A binder at this site had to cover exposed hydrophobic side chains on a set of strands while accommodating the acidic and basic groups in the loops around them. The target was a Mif2/CENP-C cupin domain-containing protein from Ixodes, possibly a single domain of it, and the binder was a nanobody. All structures and effects described here are unverified predictions from a structural model.

Target sequence: MRNHVFTKQRRDVELLDGELRPVGKTAPVGLGLLVSTDHVTVGILRLLPSAVKGYSETRDHDTILLTTDNSVVVERRGSWEVLSRNSSSYICRGMPYSIRNISPAPAEVYIILVTPC

Starting nanobody sequence: QVQLQESGGGLVQAGDSLRLSCAASGRSINAYLMGWFRQAPGKEREFVAASKFRTFYADSVKGRFTISRNNAKNTVYLQMNSLKPEDTAVYYCVAVLPLRLIGGFDEDDFTYWGQGTQVTVSS

Structure prediction before any mutation:
Amino acid sequence: MRNHVFTKQRRDVELLDGELRPVGKTAPVGLGLLVSTDHVTVGILRLLPSAVKGYSETRDHDTILLTTDNSVVVERRGSWEVLSRNSSSYICRGMPYSIRNISPAPAEVYIILVTPC
Amino acid sequence: QVQLQESGGGLVQAGDSLRLSCAASGRSINAYLMGWFRQAPGKEREFVAASKFRTFYADSVKGRFTISRNNAKNTVYLQMNSLKPEDTAVYYCVAVLPLRLIGGFDEDDFTYWGQGTQVTVSS
């Protein structure tokens, strides 16, 4: 079968903690899986106000962050930048980073893991 | 929750080949970085191989061992060729969701561990 259409509605995504247990509405950080193939994984990160997803790094993949309605701060070694709403950032493998929600409302950031070139 | 069960260990002679299997249940391995560690008697656990988007091997096994997977069977494999007495160890299947990875391939980076299967290589 060659048809590889994968569709997952955001409302159907279960958010999980670091031990892959379901999180409630008050958990500062939640991770959800939307789609995974051999080359791409699409996930969602929910950050409550002031929440931080701490430094992340991997040798396995590159990472794309995509914002929707809210801005976040992306911090890298020695610097930081605001990732404005409806924006993207590409982070190469081996580069540690963190993500902070500086908004007074919950923020969702799509996290896309891709096979590095 | 992911449960991992290794099989295929046993006693072989130096130079032989052996294929380990790791059956996963609970969730599809598709989204996971899957790997293998081993622990020889009296030694610490050491990284052997891992794969999701890229494939990594410890220097001591590179060229002799191959990690692979069959998503339809929810199973990951370790093909071990040209086995040496130094490969004698308990082999553990490991898994972690890459979305939460924050480090390298240290023992503490992996969330799920199998019970282990013994591989013994005699001279």

Numbering is sequential along each chain and follows no antibody scheme. Initially, the nanobody's CDR2 lay around target Asp60, its CDR3 reached target Glu57, Ile111 and Leu113, and its CDR1 touched target Leu16, Ser36 and Asp60. Each design was made from, and compared with, the best so far, called the working design.

N30S + G103Q was expected to reduce affinity. In CDR1, Asn30 had hydrogen-bonded to target Ser36, while Gly103 in CDR3 had formed a backbone hydrogen bond with target Glu57. The variant could not be placed reliably. Serine may have been too short, or glutamine may have restricted the loop.

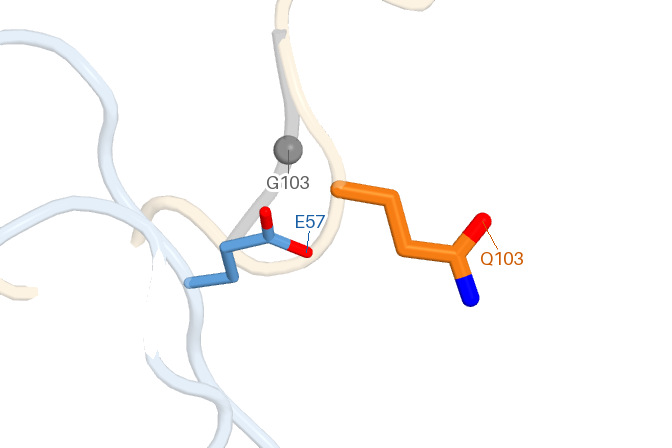
G103Q beside target Glu57, with the old side chain gray, the new one orange and target residues blue. In every panel, a dashed line is a polar contact in that particular model; the discussion ignores those that don't recur across predictions.

R100L + T111D, both in CDR3, was expected to enhance affinity and became the working design. Arg100 had hydrogen-bonded to the backbone of target Gly18, whereas leucine lay against target Leu31. Thr111 had only grazed target Glu19, whereas aspartate formed a salt bridge with target Arg21. The hydrophobic contact and the charge pair could both have contributed.

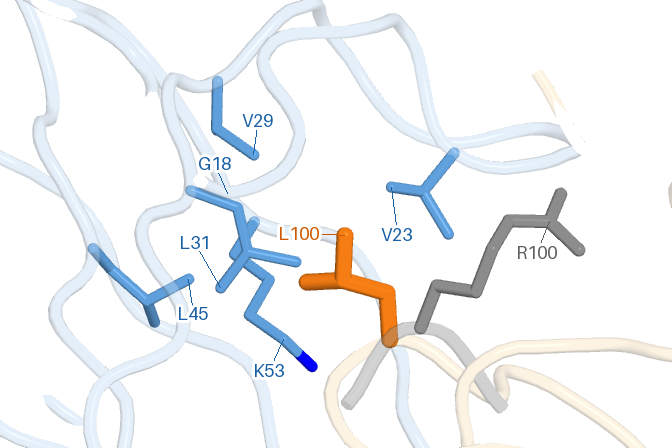
R100L among target Gly18, Val29, Leu31 and Lys53.

A large reduction in affinity was expected from F56W + L100D, which yielded no dependable model of the complex. Phe56 in CDR2 had rested on target Arg59 and Asp60, where tryptophan may have been too bulky. Aspartate may also have been unfavorable where Leu100 had covered nonpolar target Leu31.

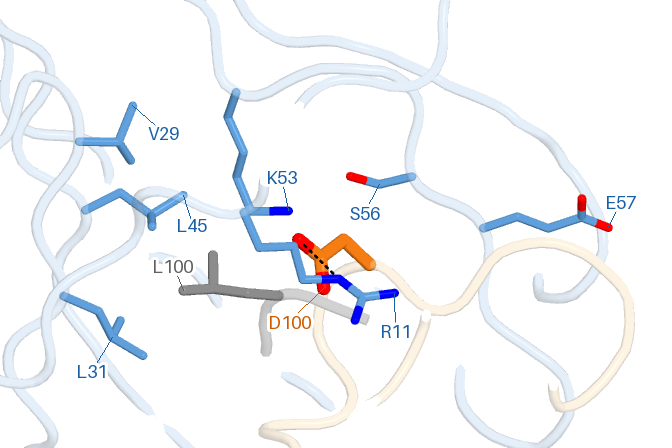
L100D near target Val29, Leu31 and Lys53.

F56Y + L97F was likewise expected to reduce affinity sharply. It added a hydroxyl to the ring lying on target Arg59 and Asp60 and enlarged a CDR3 residue that had scarcely reached target Leu31. With the binding geometry uncertain, neither replacement could be singled out.

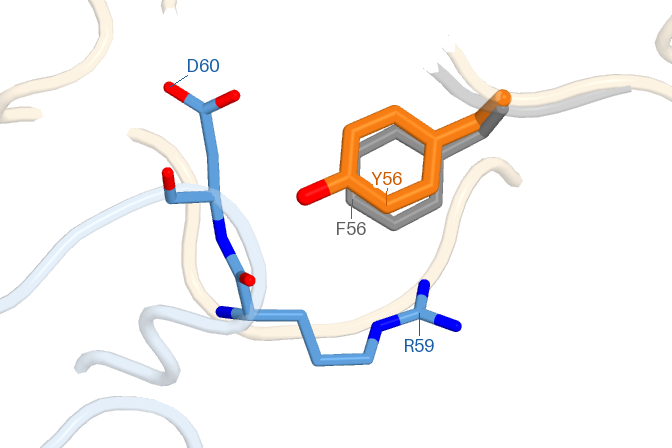
F56Y laid onto the earlier design's pose, beside target Arg59 and Asp60.

D111V alone was expected to reduce affinity greatly. Valine could not maintain the salt bridge to target Arg21, and the model no longer settled on a position for the nanobody. This suggested that the carboxylate had supplied at least part of the earlier gain.

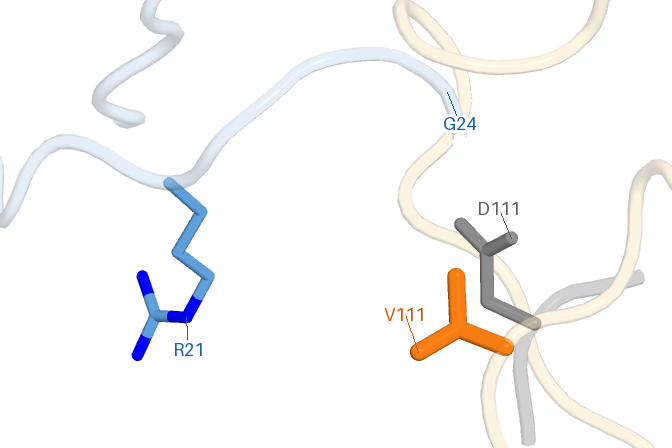
D111V near target Arg21 and Gly24.

For K52R + L100M, the expectation was reduced affinity. Lys52 in CDR2 had hydrogen-bonded to the backbone of target Thr37, and Leu100 had contacted target Leu31. The replacements preserved positive charge and hydrophobicity, respectively, yet no reliable complex emerged, so side-chain shape may have mattered at either position.

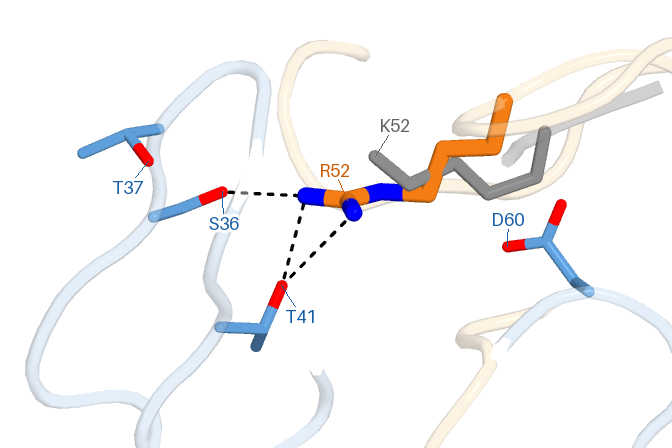
K52R among target Ser36, Thr37, Thr41 and Asp60.

G103R was expected to reduce affinity. Like the glycine in this working design, arginine made only marginal contact with target Glu57, and no salt bridge formed. Nanobody Ile102 gained a backbone hydrogen bond with Glu57, so the contacts did not explain the loss.

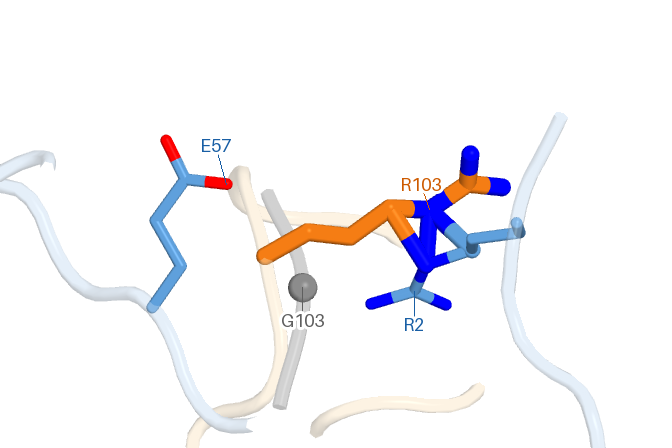
G103R with target Arg2 and Glu57.

The design carrying K52R + F53R was expected to reduce affinity substantially and had no well-defined binding mode. Besides again altering the link to target Thr37, it removed the CDR2 ring nestled among target Asp38, His39, Val40, Asp60, His61, Leu113, Val114 and Thr115. Despite the nearby acids, this partly nonpolar pocket probably suited arginine poorly.

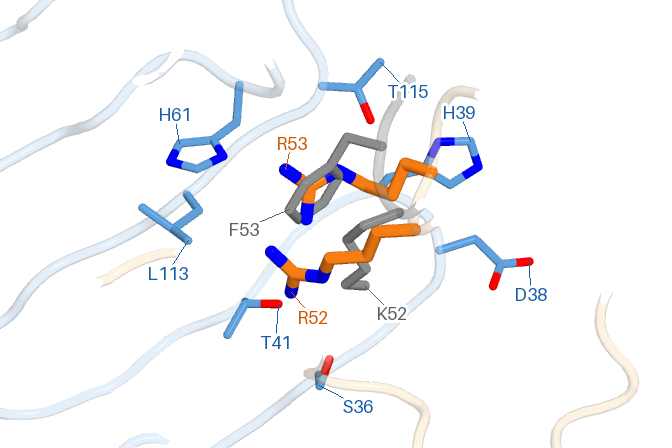
F53R and K52R laid onto the earlier design's pose, near target Asp38, His39, His61 and Leu113.

Enhanced affinity was expected from R54T, which was carried forward. Arg54 in CDR2 had hydrogen-bonded to the backbone of target Arg59 and contacted target Asp60 and Pro116, but lay close to target Arg93. As the nanobody shifted, threonine kept the backbone hydrogen bond to Asp60 and added a bond to that residue's backbone. Relief of charge repulsion plausibly outweighed the lost contacts.

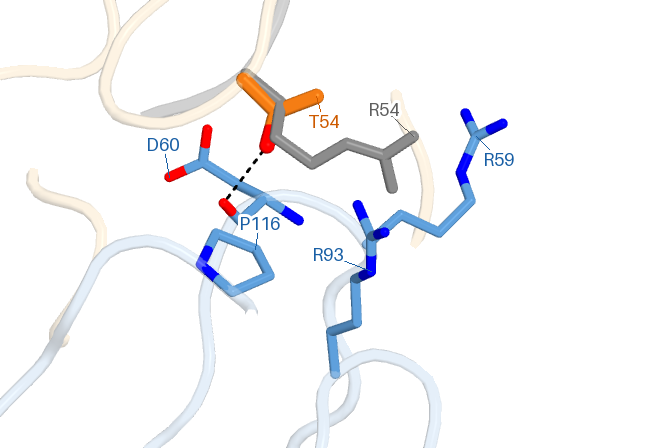
R54T among target Arg59, Asp60, Arg93 and Pro116.

L100W + I102T was expected to enhance affinity greatly and became the working design. The nanobody moved again: Leu100 had contacted target Val13 and Leu31, but tryptophan lay against target Arg21, Val29 and Lys53, where its broad ring could cover valine and the aliphatic stems of the basic residues. Position 102 exchanged target Lys8 for Tyr55.

Elsewhere, nanobody Leu99 traded target Thr41 for Lys53, Leu101 gained a backbone hydrogen bond with target Glu57, and Asp111 recovered its salt bridge to target Arg21. Nanobody Asn30 lost a hydrogen bond to target Ser36, and Phe105 left target Arg59. The benefit may have arisen from this overall reseating and could not be assigned to either replacement.

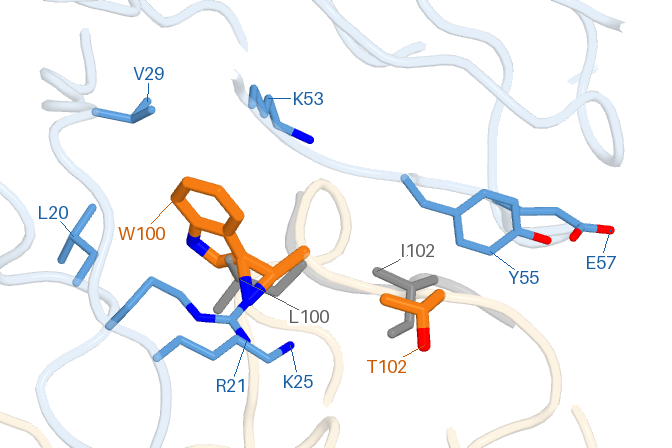
L100W and I102T among target Arg21, Val29, Lys53 and Tyr55.

P98S was expected to reduce affinity markedly. Pro98 in CDR3 had sat against target His61 and Leu113, which serine only brushed. In the shifted complex, nanobody Lys52 switched from target Thr37 to Thr41, and nanobody Leu33 left target Asp60. Proline probably provided both nonpolar surface and loop rigidity.

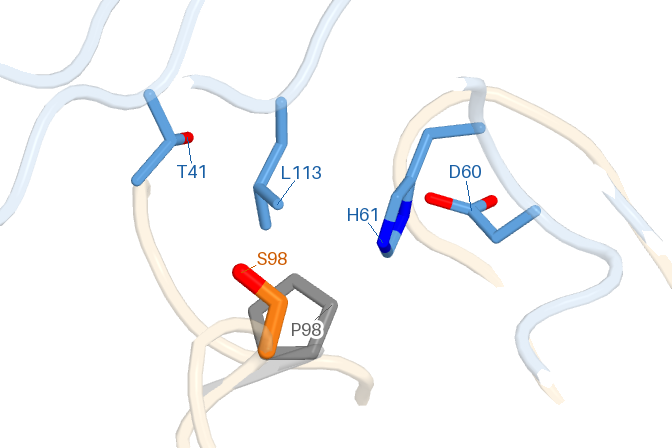
P98S near target Thr41, His61 and Leu113.

A steep reduction in affinity was expected for Y112I. Tyr112 in CDR3 had hardly contacted target Glu19, whereas isoleucine reached target Leu20, and nanobody Thr54 exchanged packing on target Asp60 for a hydrogen bond. These small differences did not account for the outcome.

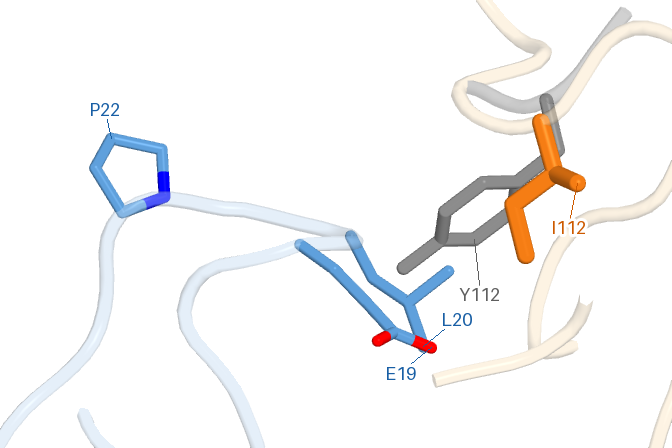
Y112I near target Glu19, Leu20 and Pro22.

F53W + T54K was expected to reduce affinity severely, and the nanobody's placement became uncertain. Tryptophan may have overfilled the pocket that Phe53 occupied between target His39, His61 and Leu113. Lysine removed the threonine hydroxyl beside target Asp60 and returned positive charge to a position where it had appeared unfavorable.

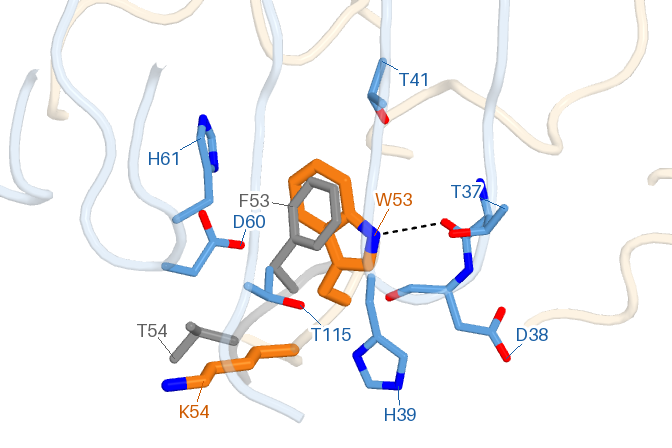
F53W and T54K among target Asp38, His39, Asp60 and His61.

With P98T, a large reduction in affinity was expected. Threonine retained target Leu113 but lost His61, while nanobody Leu101 and Gly103 lost their backbone hydrogen bonds to target Glu57. New contacts, including nanobody Trp100 with target Leu31, apparently did not compensate. As with serine, the result suggested that proline held CDR3 in shape.

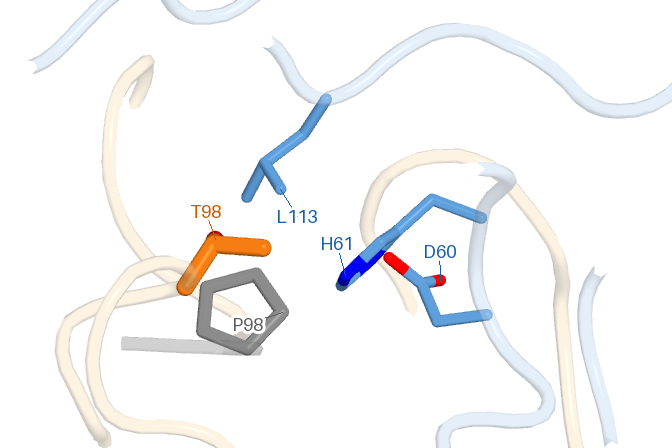
P98T near target Asp60, His61 and Leu113.

A31L + L101A was expected to reduce affinity strongly. In CDR1, leucine made firmer contact with target Leu33 than Ala31 had. In CDR3, however, alanine lost the packing on target Thr58 and the backbone bond to target Glu57, merely skimming target Ser56. Nanobody Leu33 and Leu99 also left target Asp60 and Lys53, respectively. A loosened CDR3 was a plausible cause, although neither replacement was tested alone.

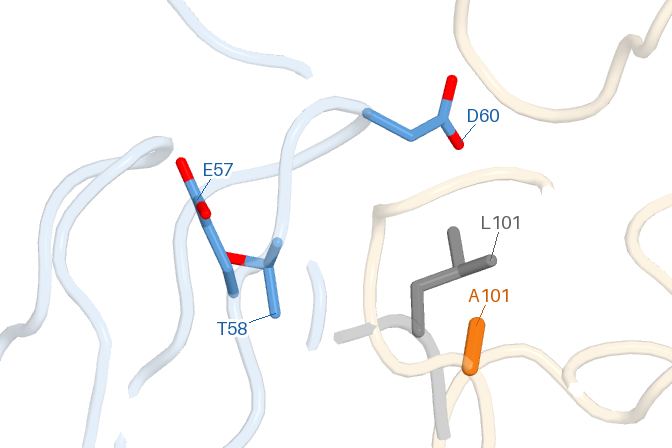
L101A near target Glu57, Thr58 and Asp60.

Y32R + F53I was expected to reduce affinity considerably, leaving no trustworthy binding geometry. Tyr32 in CDR1 had made no persistent target contact, whereas Phe53 had filled the pocket by target His39 and His61. Loss of that flat ring was the likelier cause, though tyrosine may have supported the nanobody's own structure.

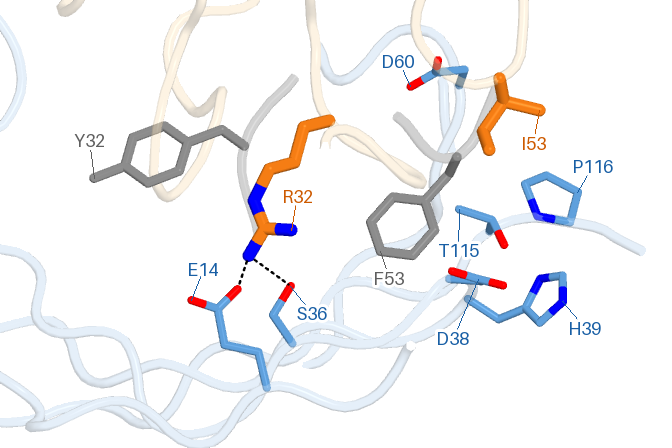
F53I and Y32R with target Asp38, His39, Asp60 and Thr115.

The best design overall carried R54T + L100W + I102T + T111D. It had a confidently modelled interface and was expected to enhance affinity greatly over the starting nanobody.

Final nanobody sequence: QVQLQESGGGLVQAGDSLRLSCAASGRSINAYLMGWFRQAPGKEREFVAASKFTTFYADSVKGRFTISRNNAKNTVYLQMNSLKPEDTAVYYCVAVLPLWLTGGFDEDDFDYWGQGTQVTVSS

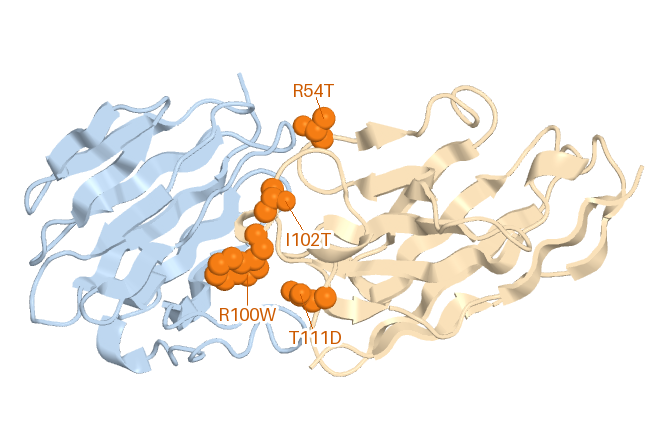
The whole final complex, with the target pale blue, the nanobody pale orange and side chains differing from the start as orange spheres.

The predictions favored a CDR2 with phenylalanine at 53 in the pocket by target His39, His61 and Leu113, and small, neutral threonine at 54 beside target Asp60. Nanobody Lys52 and Phe56 flanked these residues, although their individual importance was not isolated. In CDR3, the predictions favored proline at 98, hydrophobic Leu99 over target Ile111 and Leu113, and a broad aromatic ring at 100, introduced together with Thr102, against target Arg21, Val29 and Lys53. They also favored Leu101 and Gly103 pairing with the backbone of target Glu57, an acid at 111 facing target Arg21, and retention of Tyr112.

The predictions argued against positive charge near target Arg93, loss of the nanobody's Pro98 or Asp111, and substitution of its Phe53 or Gly103. An added contact alone was a poor guide, since several designs gained one while their predicted affinity fell.